The target was a bacterial type II toxin-antitoxin system ParE-like toxin domain-containing protein.

Target sequence: MRLLETAKFQRLRKRLKDRQEHDALKEAVLRILEDPSAGKKLKGEFKDLLSYRFQVRGRARRLIYKRDGDTITLLSFGPRQGVYK

Starting antibody Fv, with VH and VL each numbered sequentially: VH: EVQLVESGGGLVQPGGSLRLSCAASGFDISDYLMHWVRQAPGKGLEWVASILVPYDRISYADSVKGRFTISADTSKNTAYLQMNSLRAEDTAVYYCARELDIHPERSYNNYLAYWGQGTLVTVSS VL: DIQMTQSPSSLSASVGDRVTITCRASQSIGNFLAWYQQKPGSAPSLLIYSASSLQSGVPSRFSGSRSGTDFTLTISSLQPEDFATYYCQQADLLLPVTFGQGTKVEIK

Predicted structure:
Amino acid sequence: MRLLETAKFQRLRKRLKDRQEHDALKEAVLRILEDPSAGKKLKGEFKDLLSYRFQVRGRARRLIYKRDGDTITLLSFGPRQGVYK
Amino acid sequence: EVQLVESGGGLVQPGGSLRLSCAASGFDISDYLMHWVRQAPGKGLEWVASILVPYDRISYADSVKGRFTISADTSKNTAYLQMNSLRAEDTAVYYCARELDIHPERSYNNYLAYWGQGTLVTVSS
Amino acid sequence: DIQMTQSPSSLSASVGDRVTITCRASQSIGNFLAWYQQKPGSAPSLLIYSASSLQSGVPSRFSGSRSGTDFTLTISSLQPEDFATYYCQQADLLLPVTFGQGTKVEIK
Repeated sequence: MRLLETAKFQRLRKRLKDRQEHDALKEAVLRILEDPSAGKKLKGEFKDLLSYRFQVRGRARRLIYKRDGDTITLLSFGPRQGVYK
Repeated sequence: EVQLVESGGGLVQPGGSLRLSCAASGFDISDYLMHWVRQAPGKGLEWVASILVPYDRISYADSVKGRFTISADTSKNTAYLQMNSLRAEDTAVYYCARELDIHPERSYNNYLAYWGQGTLVTVSS
Repeated sequence: DIQMTQSPSSLSASVGDRVTITCRASQSIGNFLAWYQQKPGSAPSLLIYSASSLQSGVPSRFSGSRSGTDFTLTISSLQPEDFATYYCQQADLLLPVTFGQGTKVEIK
């Protein structure tokens, strides 16, 4: 098993300035590493992707990732709107 | 140039404590998976602990769980190994190591591409 | 935990010999295996990652291969600088890092 971050994911993660946003993302990533199946499988054109739901100050966030054989790839995170772009 | 420098080794009695440091230069440890590996005199390599610094994901060898603590201080670009309740069998050269860069994007792995020169810990009465 | 059983523990060889060292994983690790070389008084150096990929700067006489859970390091024509101890290591990110016991390659 290996872990990848896409260029988009890495840019989004490094742009985080809010400590609570950063800590919530860390917790979400750790849960996926503990249980790669924790996210919900998406449908339609995103059917190969998983979405893990988490919150920051009561506001919904999504962590979008995929699992392909021996690889977990972190693709995007943020509010539901735009996270799949 | 990637460089790792271990320090903090020395002679300590059984039951004692030491803190090892791994000062990194040429890269930002906040982006990497860092490791401690030890080698007893005349013996093979034994992995001790790892920290995935971006996410604070920590793993320990069974032989050191509950006694050793790995940590990182990104403001000092330094990883640490706090060793408590030391035993004679902890006598070794301790290396820190960093993962290989194998992708144009960030790929985390357990391939130990960069090593320091090690610091000797001797646990003896 | 995964055990990495390395063999032989030592061997004697002459310059120019073909040398083969084997490593067996106690369970499937895919291609997540590395090989290291260590000379006395020095830290180990990475030779091979992902079972068969050569690290930058490593001579082409070194090669790695996999058959199931059996891994092989081959030195096609041993050189004087290749007398060292060699270690395999399983490298799955989610598993504890584990080294083989080492193989000392000595001059005959």

All structures and binding outcomes here were predicted by computer, and none was measured.

## Variant 1

VH p.Leu100Ile with VH p.Ile102Asp gave a better predicted binder, which became the parent sequence. Neither original CDR-H3 residue had steadily touched the target. Ile100 still did not, but Asp102 formed a salt bridge with target Arg2, while VL Phe32 stopped packing against that arginine. The new charge pair was the likelier source of the gain, although neither substitution was tried alone.

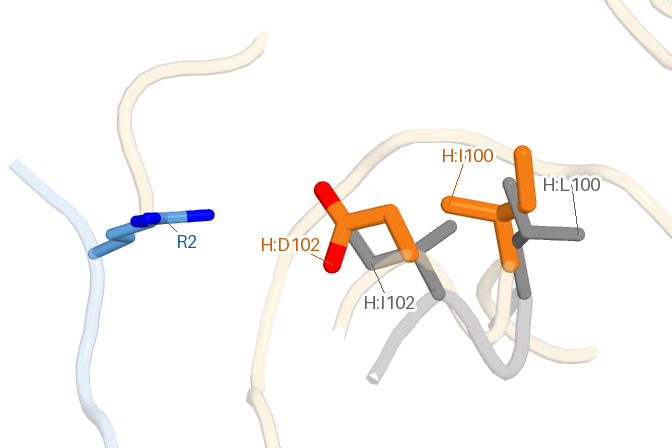
VH p.Ile102Asp and p.Leu100Ile are shown with target Arg2, with old side chains gray, new ones orange and target residues blue. Only one of the repeated predictions is pictured each time, with dashes for its possible hydrogen bonds; a bond that most other predictions lack is treated as absent in the text.

## Variant 2

Combining VH p.Ser107Asp and VH p.Tyr108Ile made a far poorer predicted binder. In CDR-H3, Ser107 had only grazed the target's Arg2–Leu4 stretch. Tyr108 had paired backbones with target Leu3, hydrogen-bonded to target Glu5 and packed against both. The variant could not be placed reliably, but branched isoleucine may have been a poor substitute for the ring and its hydroxyl.

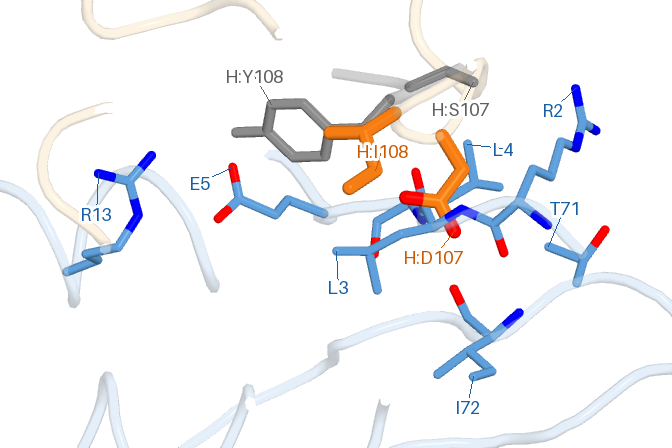
VH p.Tyr108Ile and p.Ser107Asp are overlaid on the parent pose near target Arg2, Leu3, Leu4 and Glu5.

## Variant 3

The variant carrying VH p.Arg57Phe and VL p.Leu93Trp was a much poorer predicted binder. Arg57 in CDR-H2 had rested against target Leu30. Leu93 in CDR-L3 had shared a backbone hydrogen bond with target Met1 and lain against target Arg2 and Leu3. No dependable pose emerged, so crowding by tryptophan remained only a possibility.

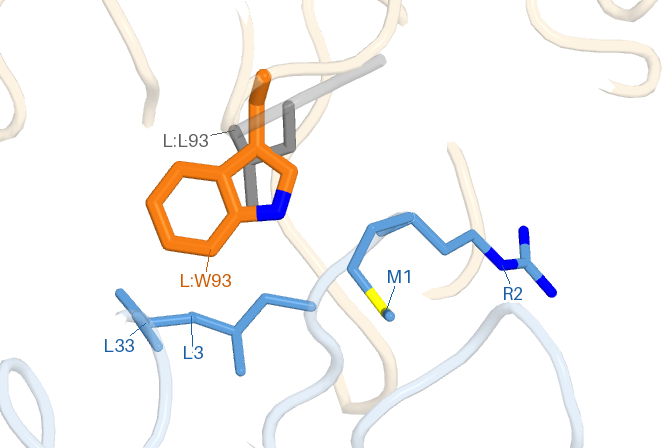
VL p.Leu93Trp is overlaid on the parent pose beside target Met1, Arg2, Leu3 and Leu33.

## Variant 4

With VH p.His103Ile and VL p.Phe32Leu, the antibody became a far poorer predicted binder. His103 in CDR-H3 had packed against target Leu4, and Phe32 in CDR-L1 against target Met1 and Asp70. Aliphatic side chains may have fitted less well than these flat rings, but the new arrangement was too uncertain to tell.

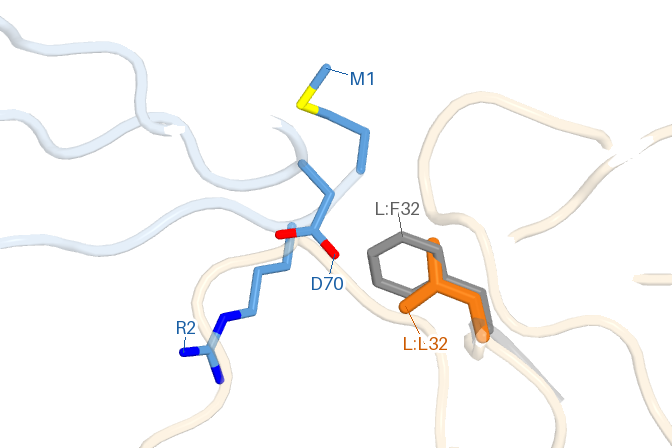
VL p.Phe32Leu is superimposed on the parent pose with target Met1, Arg2 and Asp70.

## Variant 5

VH p.Ser107Arg plus VH p.Tyr108Lys produced a much poorer predicted binder. Lys108 kept the backbone bond and packing with target Leu3 and formed a salt bridge with target Glu5. Arg107 packed against target Arg2 and Leu4, bringing two positive charges close together.

Although some contacts appeared elsewhere, VH Asp102 lost its bridge to target Arg2, and VH His103 lost its packing against target Leu4. Repulsion and the missing tyrosine ring plausibly outweighed the additions.

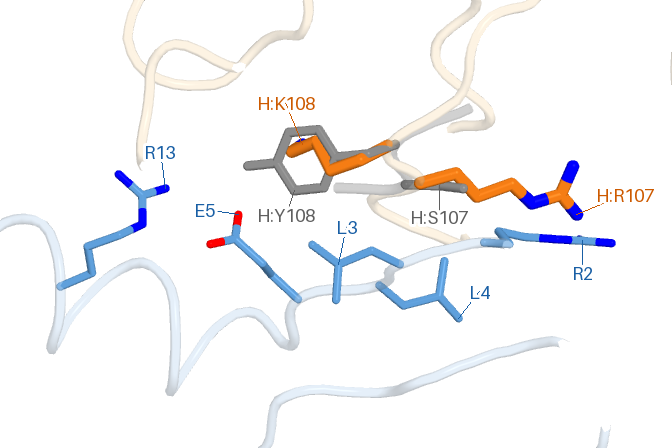
VH p.Tyr108Lys and p.Ser107Arg appear with target Arg2, Leu3, Leu4 and Glu5.

## Variant 6

Pairing VH p.Tyr55Ala with VL p.Leu93Phe yielded a far poorer predicted binder. Tyr55 in CDR-H2 had hydrogen-bonded to target Glu5 and packed against it and the target's helical Arg13, Lys26 and Val29. Alanine made no steady contact. The antibody docked differently, with Phe93 against target His22 instead of the N-terminal residues, suggesting that the original anchoring had been lost.

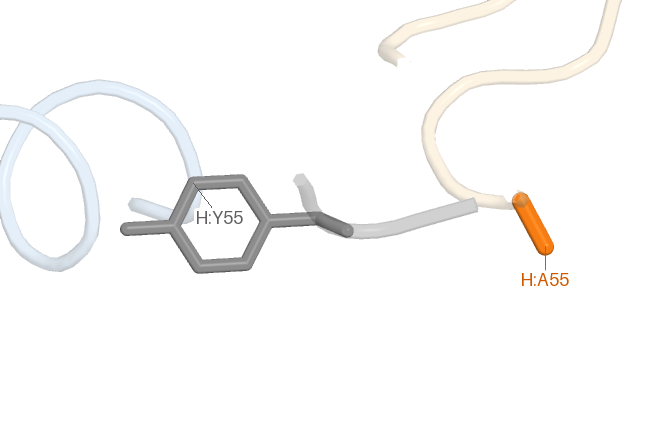
VH p.Tyr55Ala is shown with the parent laid onto the new pose, with no target residue near enough to draw.

## Variant 7

VH p.Tyr55Glu and VH p.Ser107Glu together made a much poorer predicted binder. Its position on the target was unresolved. In the parent arrangement, Glu55 would have replaced a well-packed ring with a negative charge near target Glu5, a plausible penalty that could not be separated from the effect of Glu107.

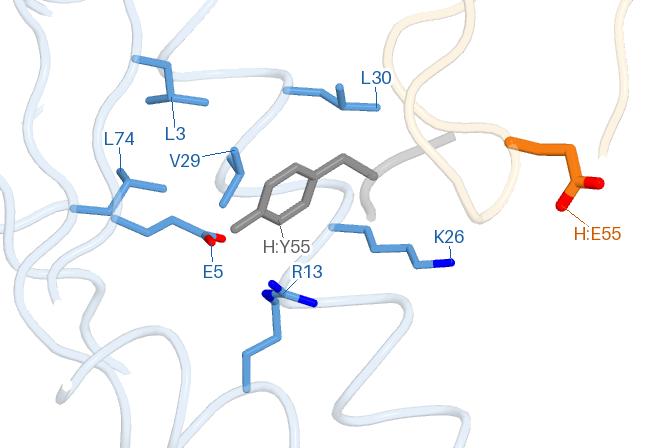
VH p.Tyr55Glu is overlaid on the parent pose among target Glu5, Arg13, Lys26 and Val29.

## Variant 8

After VH p.Glu105Ser and VH p.Tyr108Ala, the design was a far poorer predicted binder. Glu105 in CDR-H3 had packed against target Thr6 and hydrogen-bonded to the backbone of target Ala7, while Tyr108 had held target Leu3 and Glu5. Neither smaller replacement kept a steady contact. The antibody shifted, and VH Tyr55 stopped packing against target Glu5, suggesting that the loop needed side-chain support to stay aligned.

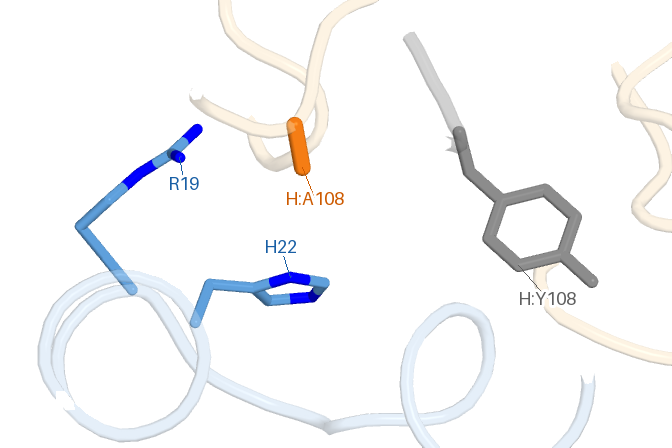
VH p.Tyr108Ala appears with target Arg19 and His22, with the parent laid onto the new pose.

## Variant 9

Introducing VH p.Asp56Leu and VH p.Arg106Asp led to a much poorer predicted binder, without a reliable pose. Leucine could not preserve the salt bridge from CDR-H2 Asp56 to target Lys26. Arg106 in CDR-H3 had bonded to target Glu5 through their backbones, which aspartate could also do in principle, but its charge may have repelled that glutamate.

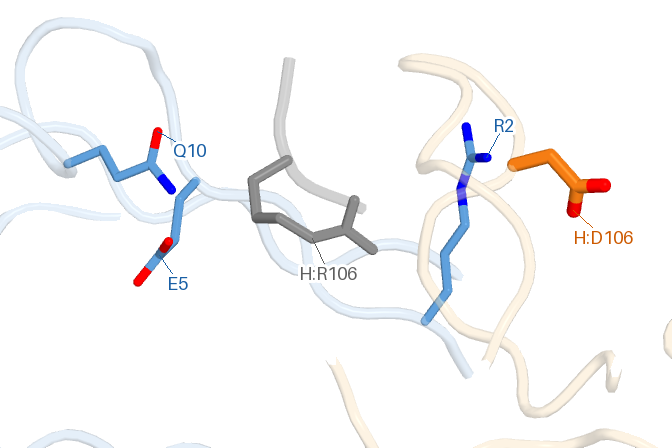
VH p.Arg106Asp is superimposed on the parent pose near target Arg2, Glu5 and Gln10.

## Variant 10

The combination of VH p.Ser30Asn and VH p.Tyr55Leu was a poorer predicted binder. Position 30 in CDR-H1 only brushed target Arg13 before and after. Leu55 retained packing against target Lys26 and Val29 but lost the tyrosine's contacts with target Glu5 and Arg13, so it seemed to fill only part of the role. VL Phe32 also replaced VL Leu93 against target Arg2.

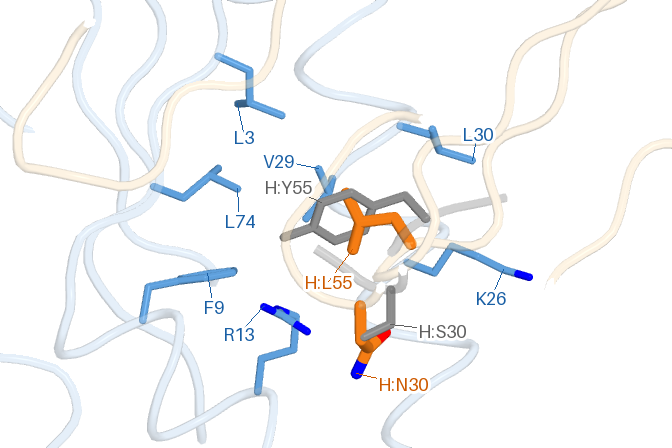
VH p.Tyr55Leu and p.Ser30Asn are shown with target Arg13, Lys26 and Val29.

## Variant 11

VH p.Pro54Gly with VH p.Tyr108Phe resulted in a far poorer predicted binder, whose placement was uncertain. Pro54 had only skimmed target Arg13 and Lys26, but glycine may have loosened CDR-H2 beside Tyr55. Phe108 kept a ring yet lacked the hydroxyl to bond with target Glu5. Either change could have been responsible.

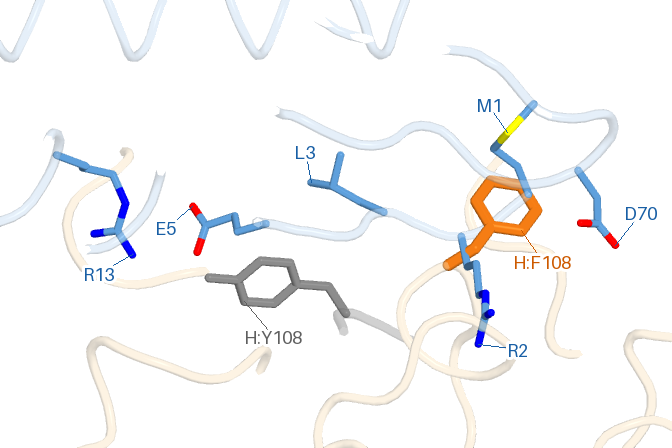
VH p.Tyr108Phe is overlaid on the parent pose beside target Leu3, Glu5 and Arg13.

## Variant 12

Carrying VH p.Ser107Lys and VL p.Leu94Phe, this variant was a much poorer predicted binder. Lys107 merely grazed target Leu3. Leu94 in CDR-L3 had contacted target Met1 and Leu33, whereas Phe94 met target Lys26 and Val29 in a shifted pose. VH His103 also lost its packing against target Leu4. The larger side chains may not have fitted the original arrangement.

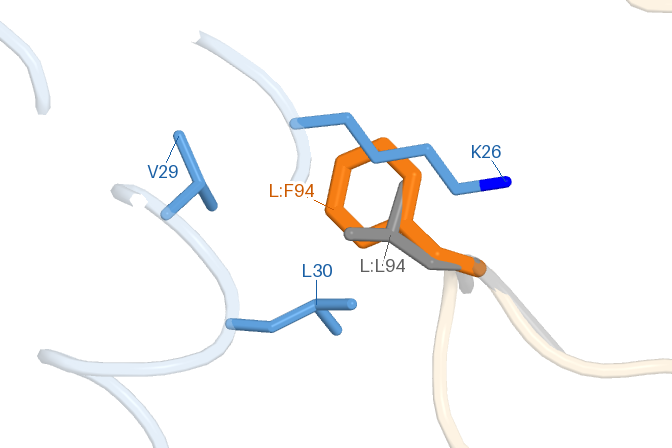
VL p.Leu94Phe appears with target Lys26, Val29 and Leu30, with the parent laid onto the new pose.

## Variant 13

VH p.Asp31Thr and VH p.Arg57Tyr gave a poorer predicted binder. Asp31 in CDR-H1 had formed salt bridges with Arg13 and Lys14 on a target helix, while neutral threonine scarcely reached that lysine. Tyr57 preserved packing against target Leu30, though VL Leu93 lost its packing against target Arg2. The missing charge pairs seemed the likeliest cause.

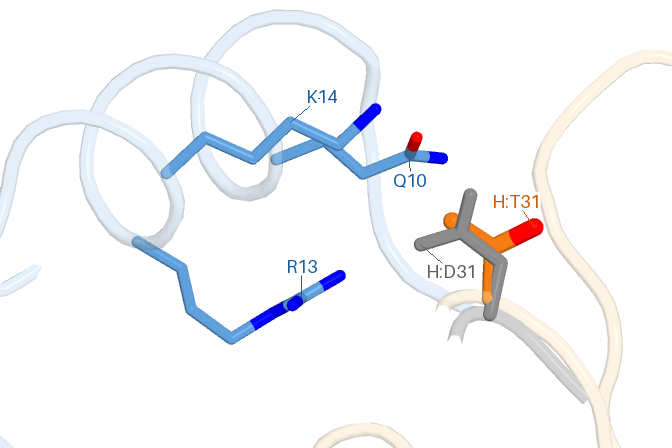
VH p.Asp31Thr is shown beside target Gln10, Arg13 and Lys14.

## Variant 14

Together, VH p.Asp31Glu and VL p.Phe32Val made a far poorer predicted binder. No trustworthy pose was available to explain it. Glutamate kept the charge suited to target Arg13 and Lys14 but altered its reach, while valine removed the ring that had lain against target Met1 and Asp70.

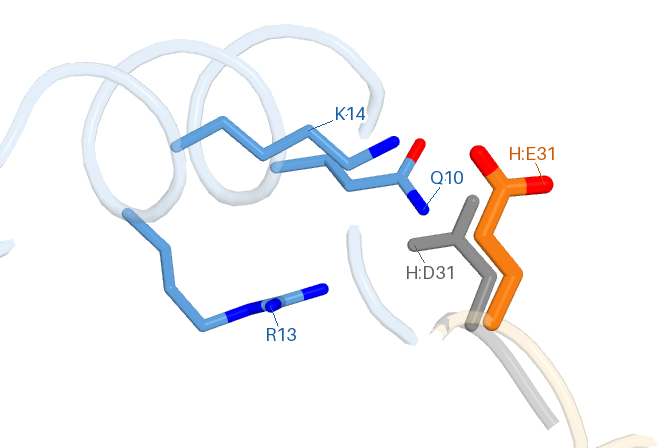
VH p.Asp31Glu is superimposed on the parent pose with target Gln10, Arg13 and Lys14.

## Variant 15

VL p.Asp92Phe plus VL p.Leu94Ile left the antibody a much poorer predicted binder, with no settled placement. Both CDR-L3 residues had packed against target Met1, and Asp92 had hydrogen-bonded to its backbone. A phenylalanine side chain could not make that bond, and isoleucine's branching may have disturbed the fit against target Met1 and Leu33.

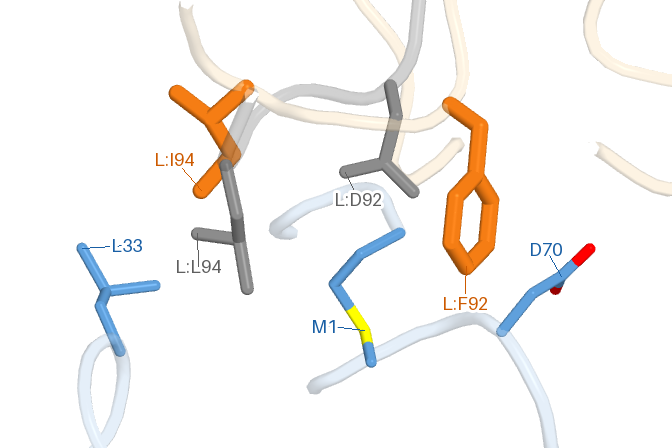
VL p.Asp92Phe and p.Leu94Ile are overlaid on the parent pose near target Met1, Leu33 and Asp70.

## Variant 16

With VH p.Leu33Val and VH p.Glu105Asp, the design was a better predicted binder and became the parent sequence. Position 33 in CDR-H1 made no steady contact in either form. Asp105 gave up the hydrogen bond to target Ala7, kept packing against target Thr6 and added packing against target Glu5. The shorter acid may have sat more snugly, though an indirect contribution from Val33 could not be excluded.

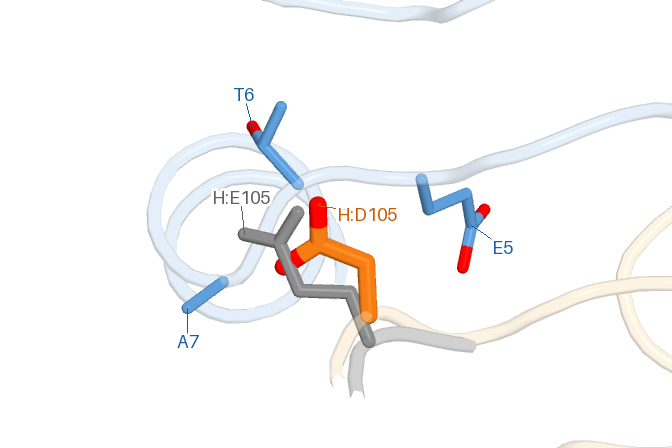
VH p.Glu105Asp is shown with target Glu5, Thr6 and Ala7.

## Variant 17

Adding VH p.Asp31Met and VH p.Tyr55His to the new parent sequence produced a far poorer predicted binder. Asp31 had engaged target Gln10, Arg13 and Lys14. In a different pose, Met31 instead packed against target Arg11 and made a backbone hydrogen bond to target Lys14, while His55 had no steady contact. Losing the salt bridges and the tyrosine's packing together probably unseated the antibody.

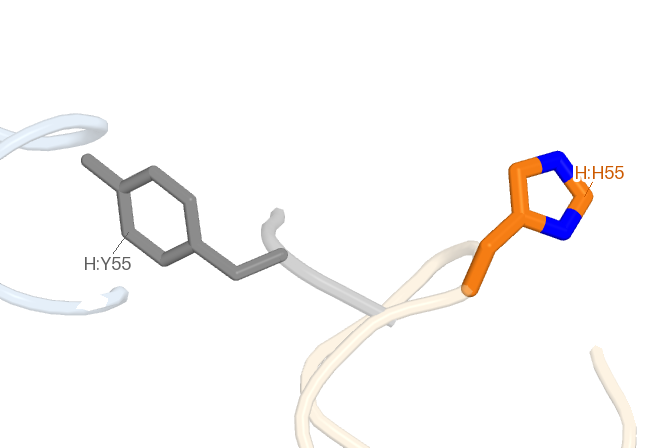
VH p.Tyr55His is shown with the parent laid onto the new pose, with no target residue within drawing range.

## What the predictions favored

Variant 16 was the best design and a far better predicted binder than the starting antibody. It carried VH p.Leu33Val, p.Leu100Ile, p.Ile102Asp and p.Glu105Asp.

Final sequence: VH: EVQLVESGGGLVQPGGSLRLSCAASGFDISDYVMHWVRQAPGKGLEWVASILVPYDRISYADSVKGRFTISADTSKNTAYLQMNSLRAEDTAVYYCAREIDDHPDRSYNNYLAYWGQGTLVTVSS VL: DIQMTQSPSSLSASVGDRVTITCRASQSIGNFLAWYQQKPGSAPSLLIYSASSLQSGVPSRFSGSRSGTDFTLTISSLQPEDFATYYCQQADLLLPVTFGQGTKVEIK

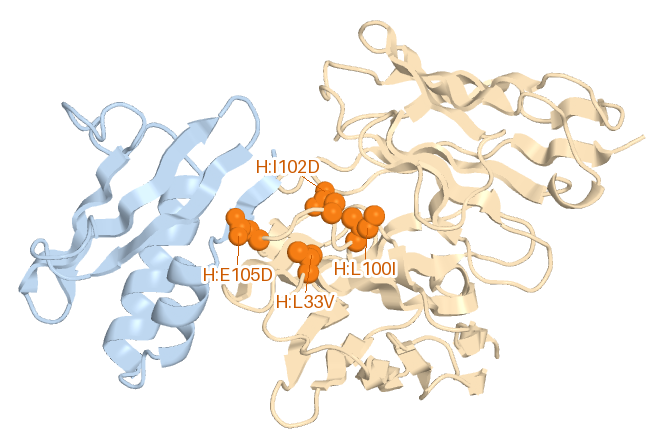
The final complex is shown with the target pale blue, the binder pale orange and side chains changed from the start as orange spheres.

Because substitutions came in pairs, preferences at single positions remained inferences. The predictions favored backbone pairing along the target's N-terminal segment, with VL Leu93, VH Tyr108 and VH Arg106 meeting target Met1, Leu3 and Glu5, respectively. They favored tyrosines at VH 55 and 108, each combining packing with a hydrogen bond to target Glu5. Aspartate suited VH 31 opposite target Arg13 and Lys14, VH 102 opposite target Arg2, and VH 105 beside target Thr6. Around target Met1, the preferred set was aromatic VL Phe32, hydrogen-bonding VL Asp92 and leucines at VL 93 and 94.

The predictions disfavored variants that replaced either tyrosine, neutralized VH Asp31, put a charged residue of either sign in place of small VH Ser107, removed the ring at VL 32, or introduced aromatic side chains at VL 92–94.